The target is Heavy metal-binding domain-containing protein, from Pseudomonadota: MNIITADTLPNNMRIKEIHGIIETTYPIEISKKGFIRGLVERNKNEHQEAYDNFVNSAKELGNGNTIYGVKISTAIGSFSNGTYLYITYYGTIATTEIIE

The starting antibody Fv, with residues marked VH or VL and numbered sequentially along each chain, is: VH: EVQLLESGGGLVQPGGSLRLSCAASGFTFSDHPMNWVRQAPGKGLEWVSSIRSIGHSTYYADSVKGRFTISRDNSKNTLYLQMNSLRAEDTAVYYCAGMIFEGPGWVWGQGTTVTVSS VL: DIQMTQSPSSLSASVGDRVTITCRSSQRVYNQLNWYQQKPGKAPKLLIFVAKDLQSGVPSRFRGSGSETDFTLTISGLQPEDSATYYCQQAYFLLLTFGGGTKVEIK

The two are predicted to dock like this:
Amino acid sequence: MNIITADTLPNNMRIKEIHGIIETTYPIEISKKGFIRGLVERNKNEHQEAYDNFVNSAKELGNGNTIYGVKISTAIGSFSNGTYLYITYYGTIATTEIIE
Amino acid sequence: EVQLLESGGGLVQPGGSLRLSCAASGFTFSDHPMNWVRQAPGKGLEWVSSIRSIGHSTYYADSVKGRFTISRDNSKNTLYLQMNSLRAEDTAVYYCAGMIFEGPGWVWGQGTTVTVSS
Amino acid sequence: DIQMTQSPSSLSASVGDRVTITCRSSQRVYNQLNWYQQKPGKAPKLLIFVAKDLQSGVPSRFRGSGSETDFTLTISGLQPEDSATYYCQQAYFLLLTFGGGTKVEIK
């Protein structure tokens, strides 16, 4: 699975078929670990979880080999028992091929 | 107040078709992914289908793939499930549900009953 | 698809008891696991999300724990109104799945 943030493909690739948009939103709890501590100490692992959620979801669909134009958005949600960071990945899932 | 109200259930013969609707109110419907979940009589919950807020991304359980189509009309705040080639095992209460407020969990409608019998 | 194995399928307990329900996923779902309560003739009600966080208005006698593949719902001090069927649900994969349910009855 090729994951590309650029809005266009490298010169050695072309689009065979566009399958649509893929979007995942992953919640990360941050309040019970201390606001600053939770973001700093666990940032690497929890962001990897959100990324893996996005990639695994694309693989589960099984209709493309590339996601391009990938964007990341975050939002904070507050609840009575904690605060959550929501990480949204979205992009265009497509089938691409290498050009010689 | 958030409300989800399913309708369109009924009795249908095997091989028949039915369209379910879910009327949404009390929130900005177009901001939220939506789902259909069913429950056969005396059985557990089974996820059926999901649709993202943009309407381009839809997902289906293997048991209904190719027979059911989820859609939405955000201008009418309405979620749909078109059910074709119905089978006896599709007999269930059908709920619409989605993450609407208050966290990553779902709010549920009251359900509409579909009975497929010959 | 992800299989969610829930046990026991039913249990009977007395008011004041501690009951434990387990849910196991066939693949890693990190903490993306929800618990629902359903009473007869009613829609499911969210109890716990992201494995351990209580939904607003849910009594503190409900506790969720676990991560990765093994999850537990515990009711400490069972009350008559807790007679219901409980379901786990993984929310990590786009093709969502529920556990088979656990019916809790009061003796």
């Amino acid at each position: 699975m090729n994951i590309i943030t650029a809005d266009t493909l490298p010169n050695n690739m072309r689009i065979k078929e566009i399958h649509g948009i893929i979007e995942t939103t992953y919640p990360i709890e941050i309040s019970k670990k201390g606001f600053i501590r939770g973001l700093v100490e666990r940032n690497k692992n929890e962001h990897q979880e959100a990324y893996d959620n996005f990639v695994n979801s694309a693989k589960e669909l099984g209709n493309g080999n590339t996601i391009y134009g990938v964007k990341i958005s975050t939002a904070i949600g507050s609840f009575s028992n904690g605060t959550y960071l929501y990480i949204t990945y979205y992009g265009t899932i497509a089938t691409t091929e290498i050009i010689e | 107040e958030v409300q989800l109200l399913e309708s369109g259930g009924g009795l249908v013969q095997p091989g028949g078709s039915l369209r379910l609707s879910c009327a949404a109110s009390g929130f900005t419907f177009s901001d939220h992914p939506m789902n259909w979940v069913r429950q056969a009589p005396g059985k557990g919950l089974e996820w059926v289908s999901s649709i993202r807020s943009i309407g381009h991304s839809t997902y289906y359980a293997d048991s209904v793939k190719g027979r059911f189509t989820i859609s939405r009309d955000n201008s009418k705040n309405t979620l749909y499930l078109q059910m074709n080639s119905l089978r006896a095992e599709d007999t269930a209460v059908y709920y619409c549900a989605g993450m609407i407020f208050e966290g990553p969990g779902w709010v549920w409608g009251q359900g509409t009953t579909v009975t497929v019998s010959s | 698809d992800i299989q969610m194995t829930q046990s026991p399928s039913s249990l009977s307990a007395s008011v004041g008891d501690r009951v434990t329900i387990t849910c196991r996923s066939s693949q890693r779902v990190y903490n993306q696991l929800n618990w629902y309560q359903q009473k007869p003739g009613k829609a499911p009600k969210l109890l716990i999300f992201v494995a351990k966080d209580l939904q607003s208005g849910v009594p503190s006698r409900f506790r969720g724990s676990g991560s990765e593949t093994d999850f537990t719902l515990t009711i400490s001090g069972l009350q008559p109104e807790d007679s219901a069927t409980y379901y786990c649900q993984q929310a990590y994969f786009l093709l969502l799945t529920f556990g088979g349910g656990t019916k809790v009855e009061i003796k």

Every structure and every effect on binding described here is computed, not measured.

VL D53 forms a salt bridge with target K32 and hydrogen-bonds to Y84, but lies near the like-charged E29. VL F93 rests on target E60. How do VL D53S and F93Y rate as a change to binding?

Beneficial, the prediction says, and this variant becomes the parent. VL S53 only grazes target Y84, while VL Y93 covers both N56 and E60. Relieving the repulsion may outweigh losing the salt bridge, though either mutation could supply the gain.

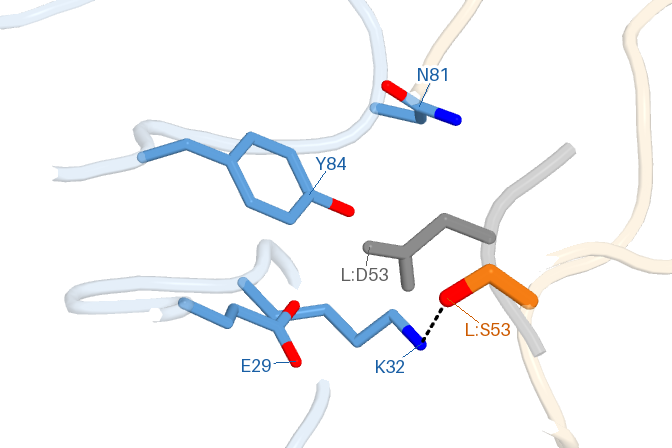
VL D53S, with the old side chain gray, the new one orange, and target E29, K32, N81 and Y84 blue. The close-ups each come from a single predicted structure, whose polar contacts are dashed; the description keeps to bonds found in a majority of the models.

VH H56 touches target I21 and hydrogen-bonds to E23, and VL Y93 lies against target N56 and E60. Is predicted binding up, down or flat after VH H56W and VL Y93H?

Flat, so the parent stays. VH W56 loses the hydrogen bond and only brushes I21, while VL H93 keeps both neighbors. New contacts elsewhere, including a bond from VL Q32 to the target P27 backbone, may offset the loss.

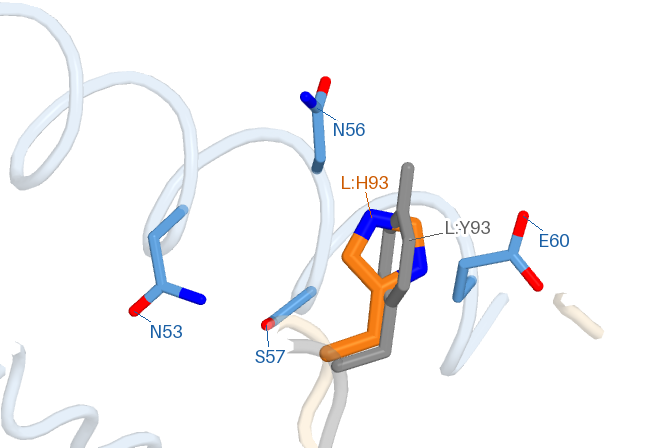
VL Y93H beside target N53, N56, S57 and E60.

Neither VH P33 nor VH G103 has a steady contact with the target. Do VH P33A and G103E sacrifice binding strength?

No, predicted strength improves, and both are carried forward. VH A33 still makes no steady contact and VH E103 just reaches target F79. However, VH M99 now settles on target T25 and P27, and VH F101 on T25, which suggests an indirect effect on how CDR-H3 sits.

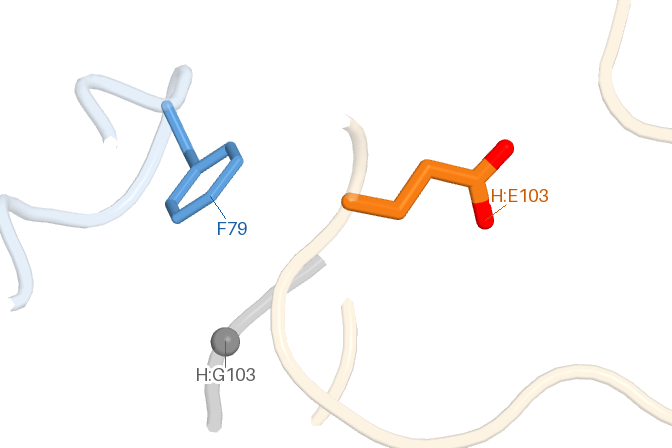
VH G103E near target F79, with the old binder laid onto the new pose.

VL N31 grazes target Y26, while VL L95 leans on target E60 and bonds to it through its own backbone. Do VL N31D and L95Y hurt or help?

They hurt predicted binding badly and are dropped. No reliable pose emerges, so there are no new contacts to explain it. A bulky tyrosine might crowd E60, but the added charge could also be responsible.

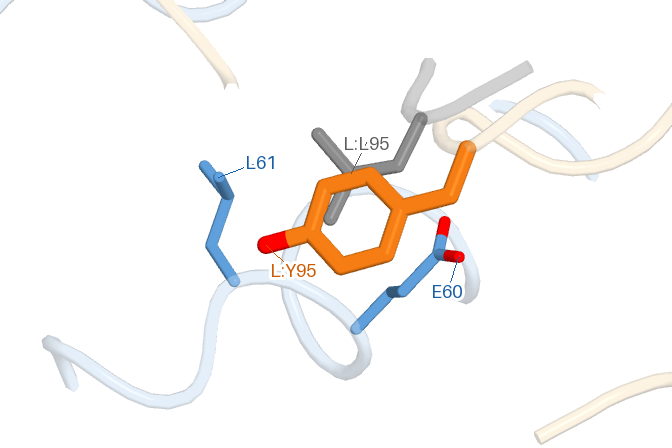
VL L95Y with target E60 and L61.

VH R52 lies against target E23 and hydrogen-bonds to its backbone, and VH I100 skims target Y86. What are VH R52N and I100V likely to do to binding?

They are expected to enhance it, and both join the parent. VH N52 still rests on E23, without the backbone bond, and VH V100 still skims Y86. Smaller side chains may fit more easily, but the contacts do not explain the gain.

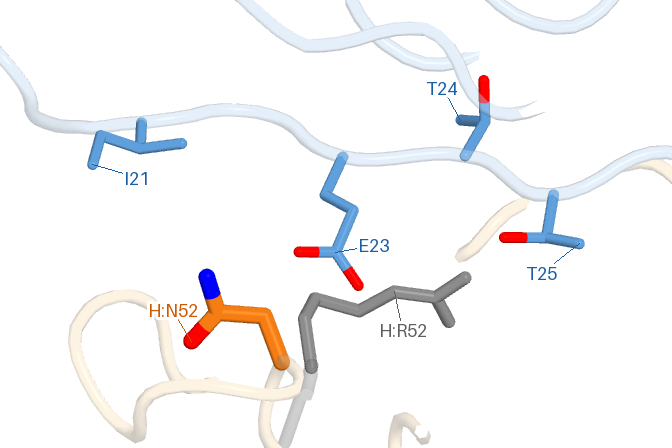
VH R52N beside target I21, E23, T24 and T25.

VH N52 rests on target E23, VH V100 and E103 brush target Y86, the latter also F79, and VL Y93 meets target N56 and E60. How would you rate VH N52R, V100I and E103G with VL Y93F?

Very harmful, by prediction, and the parent stands. VH R52 gains a salt bridge to E23 and VL F93 keeps its neighbors, but VH S53 loses its bond to E23 and VH M99 leaves target T25 and P27. A salt bridge apparently cannot make up for poorer seating along this strand.

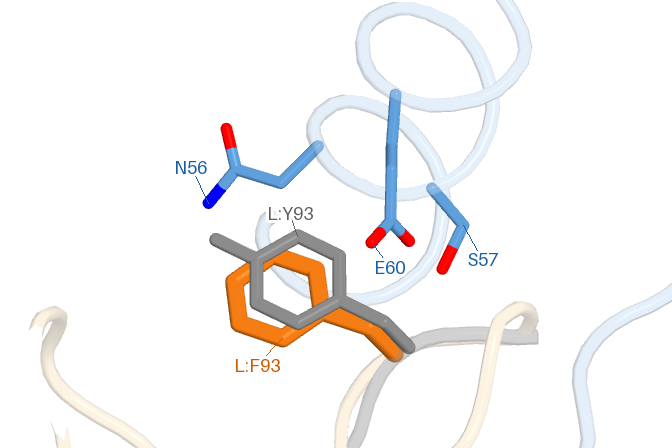
VL Y93F beside target N56, S57 and E60.

VH D31 has no steady contact, VH H56 touches target I21, and VH Y59 touches target L61. VL Y30 lies on target E49 and hydrogen-bonds to D52. Does binding go up, go down or stay flat after VH D31N, H56S and Y59Q with VL Y30K?

Up, as computed, and all four are kept. The new side chains touch the target lightly at most, but the VH S53 backbone gains a bond to target E23. Removing an acid and adding a lysine may suit this acidic surface, although no new salt bridge appears and no mutation is tested alone.

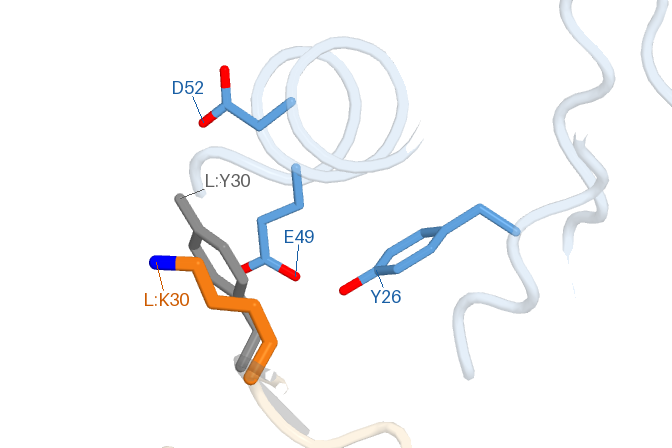
VL Y30K with target Y26, E49 and D52.

VH V100 skims target Y86, and VL S53 now hydrogen-bonds to target E29 and Y84. Is any strength given up with VH V100I and VL S53D?

Yes, predicted strength falls, so neither is kept. VH I100 still skims Y86. VL D53 retains the Y84 bond but sets a negative charge beside E29, and VH S53 loses its bonds to target E23. Repulsion is a plausible cause, consistent with the earlier gain with serine, though the isoleucine may contribute.

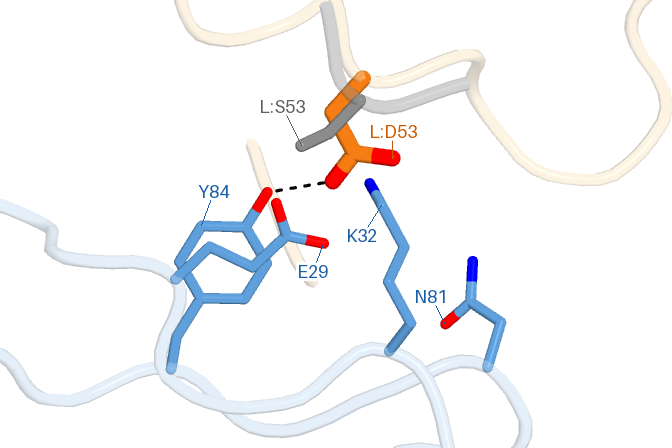
VL S53D among target E29, K32, N81 and Y84.

The VL L54 backbone bonds to target N81, and VL S56 lightly touches target S80 and N81. Would you say VL L54F and S56N help or hurt?

Neither, in the prediction, and the parent is unchanged. VL F54 keeps the backbone bond, while VL N56 hydrogen-bonds to S80 and rests on N81. Polar contacts on this loop may merely replace those with water.

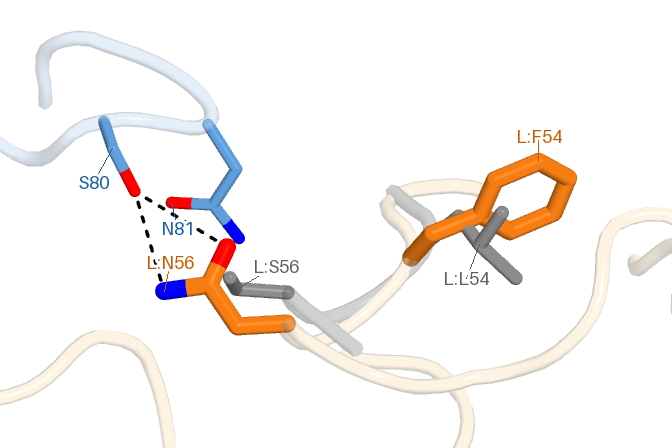
VL S56N and L54F beside target S80 and N81.

VL Y92 lies against target Y26 and N53 and hydrogen-bonds to N56. VL L94 nestles among target I22, T24 and S57. What should VL Y92F and L94I do to binding?

They are predicted to diminish it and are set aside. VL F92 has more packing partners but, lacking the hydroxyl, loses the N56 bond. VL I94 trades T24 for target L61 and adds a backbone bond to S57. The hydroxyl, leucine's shape or both may matter more than these additions.

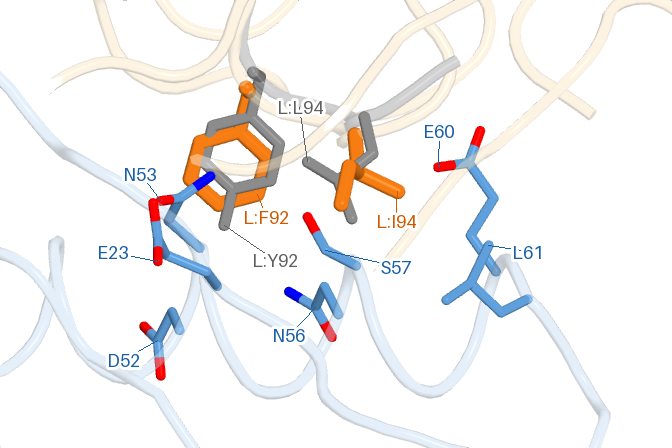
VL Y92F and L94I with target D52, N53, N56, S57, E60 and L61.

VH M99 covers target T25, P27 and Y86, and VH F101 covers T25, A75 and Y86. VL Q32 meets target Y26 and bonds to the P27 backbone, while VL Y93 meets N56 and E60. How do VH M99Q and F101P with VL Q32L and Y93F rate?

Strongly harmful to modelled binding, so the parent remains. VH Q99 has only glancing contacts, VH P101 has no steady ones, and VL L32 cannot make the side-chain hydrogen bond. VL F93 keeps its neighbors. Lost hydrophobic packing by CDR-H3 is probably part of the cost.

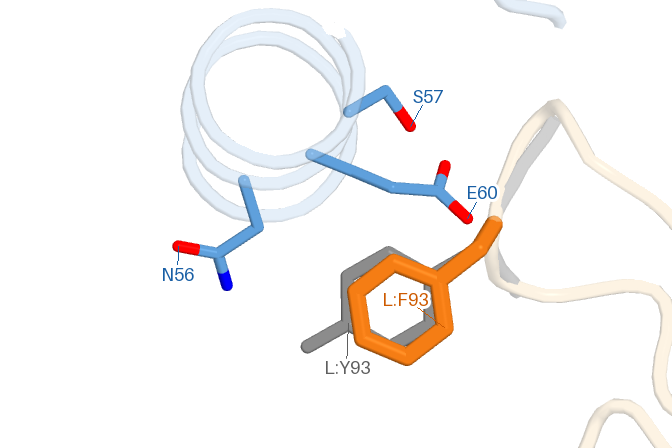
VL Y93F against target N56, S57 and E60.

VH F101 sits on target T25, A75 and Y86, and the framework residue VL F49 spans target P27 and Y84. Up, down or flat: where is binding after VH F101M and VL F49L?

Far down, by computation, and both are discarded. VH M101 retains only Y86 and VL L49 only Y84. Both replacements are hydrophobic, which suggests that the breadth of an aromatic ring matters at one or both positions.

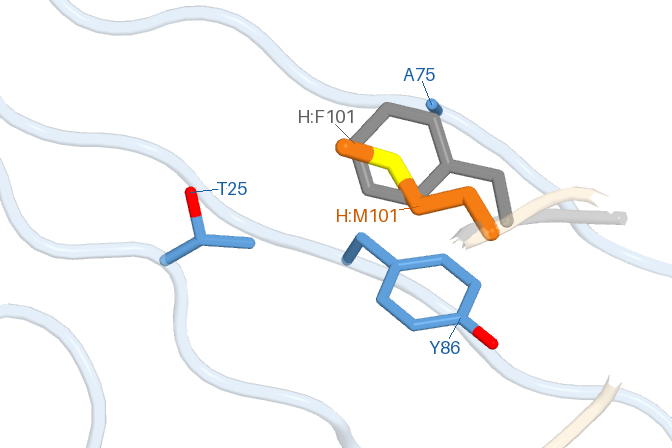
VH F101M with target T25, A75 and Y86.

VH E103 brushes target F79 and Y86, and VH P104 rests on F79. VL Q32 engages target Y26 and P27, and VL Y93 target N56 and E60. Do VH E103S and P104L with VL Q32N and Y93F cost binding strength?

Yes, a large loss is predicted, and none is kept. The variant has no dependable pose to inspect. Removing proline may loosen CDR-H3, and asparagine may be too short to reach the P27 backbone, but both ideas are conjecture.

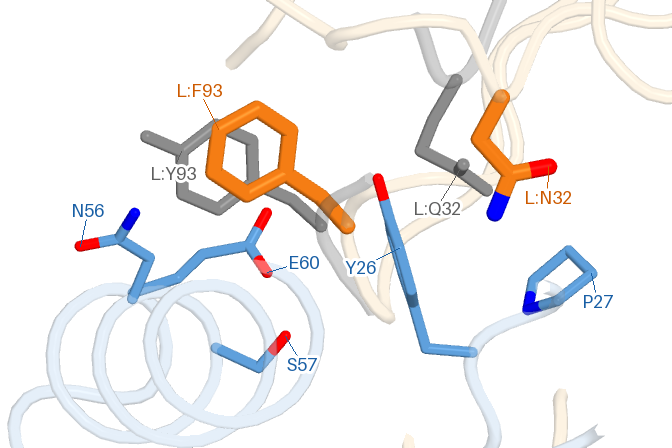
VL Y93F and Q32N with target Y26, P27, N56, S57 and E60.

VH V100 skims target Y86, and VL Q32 engages target Y26 and P27. The backbones of VL L54 and L95 bond to target N81 and E60, respectively. Does VH V100M with VL Q32R, L54M and L95V hurt or help?

It greatly hurts computed binding, and the parent holds. VL R32 keeps the P27 backbone bond and adds one to Y26, but stops packing against P27. VL M54 and V95 lose their backbone bonds, and VH M100 has no steady contact. Such scattered losses suggest that the binder shifts.

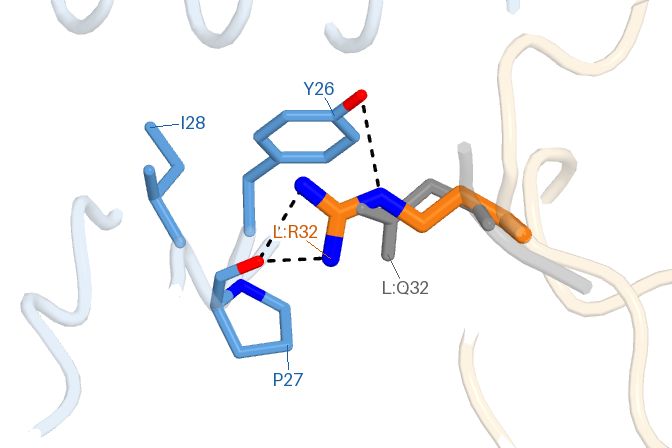
VL Q32R beside target Y26, P27 and I28.

VH P104 rests on target F79, VL F49 on target P27 and Y84, and VL L94 on target I22, T24 and S57. The VL L94 and L95 backbones both bond to target E60. What is VH P104G with VL F49P, L94V and L95Y likely to do?

It is expected to diminish binding sharply and is not adopted. With no trustworthy pose, the cause is uncertain. Three packing side chains shrink at once, and VL L95Y also appears in an earlier variant that lacks a reliable pose.

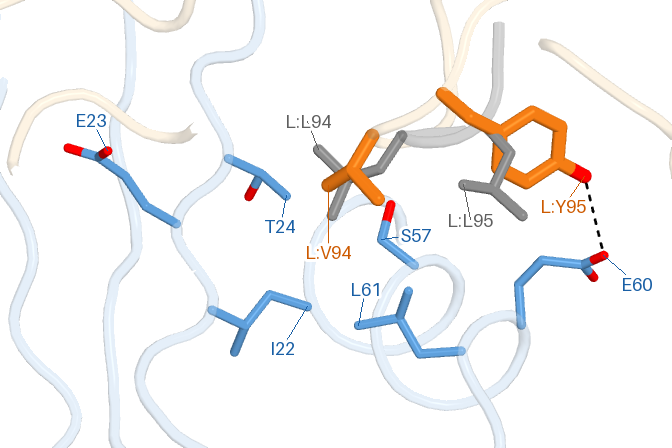
VL L94V and L95Y with target I22, T24, S57, E60 and L61.

The best design carries VH D31N, P33A, R52N, H56S, Y59Q, I100V and G103E, with VL Y30K, D53S and F93Y. It is predicted to bind far better than the start, with moderate confidence in the modelled interface. Its sequence is: VH: EVQLLESGGGLVQPGGSLRLSCAASGFTFSNHAMNWVRQAPGKGLEWVSSINSIGSSTQYADSVKGRFTISRDNSKNTLYLQMNSLRAEDTAVYYCAGMVFEEPGWVWGQGTTVTVSS VL: DIQMTQSPSSLSASVGDRVTITCRSSQRVKNQLNWYQQKPGKAPKLLIFVAKSLQSGVPSRFRGSGSETDFTLTISGLQPEDSATYYCQQAYYLLLTFGGGTKVEIK

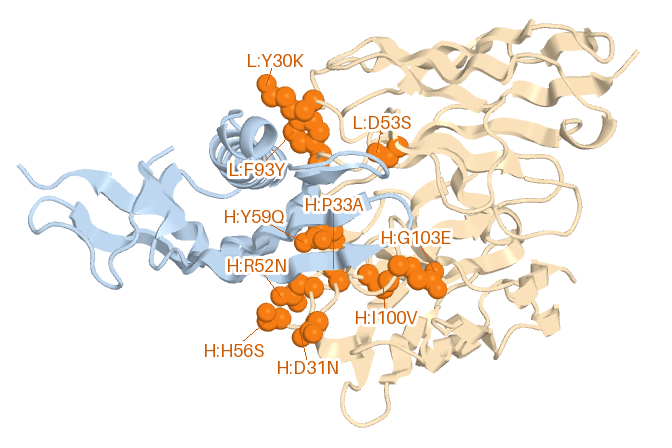
The final complex, with the target pale blue, the binder pale orange and the mutated side chains as orange spheres.

What does this target want from a binder? Along its strands, the predictions favor broad hydrophobic contact: methionine at VH 99 and phenylalanine at VH 101 over target T25 and Y86, phenylalanine at VL 49 across P27 and Y84, and proline at VH 104 on F79. They also favor neutral hydrogen-bonding residues, with VH N52 and S53 at target E23, VH S57 at the I21 backbone, VL Q32 at the P27 backbone and VL S53 at E29 and Y84. Against the target's helical face, they favor tyrosines at VL 92 and 93 near N56, and leucines at VL 94 and 95 whose backbones bond to E60.

The predictions argue against an acid beside target E29, trimming the large side chains that cover the strands, and tyrosine at VL 95. Added contacts alone do not ensure a predicted gain. Because every variant combines mutations, each preference for a single position remains an inference.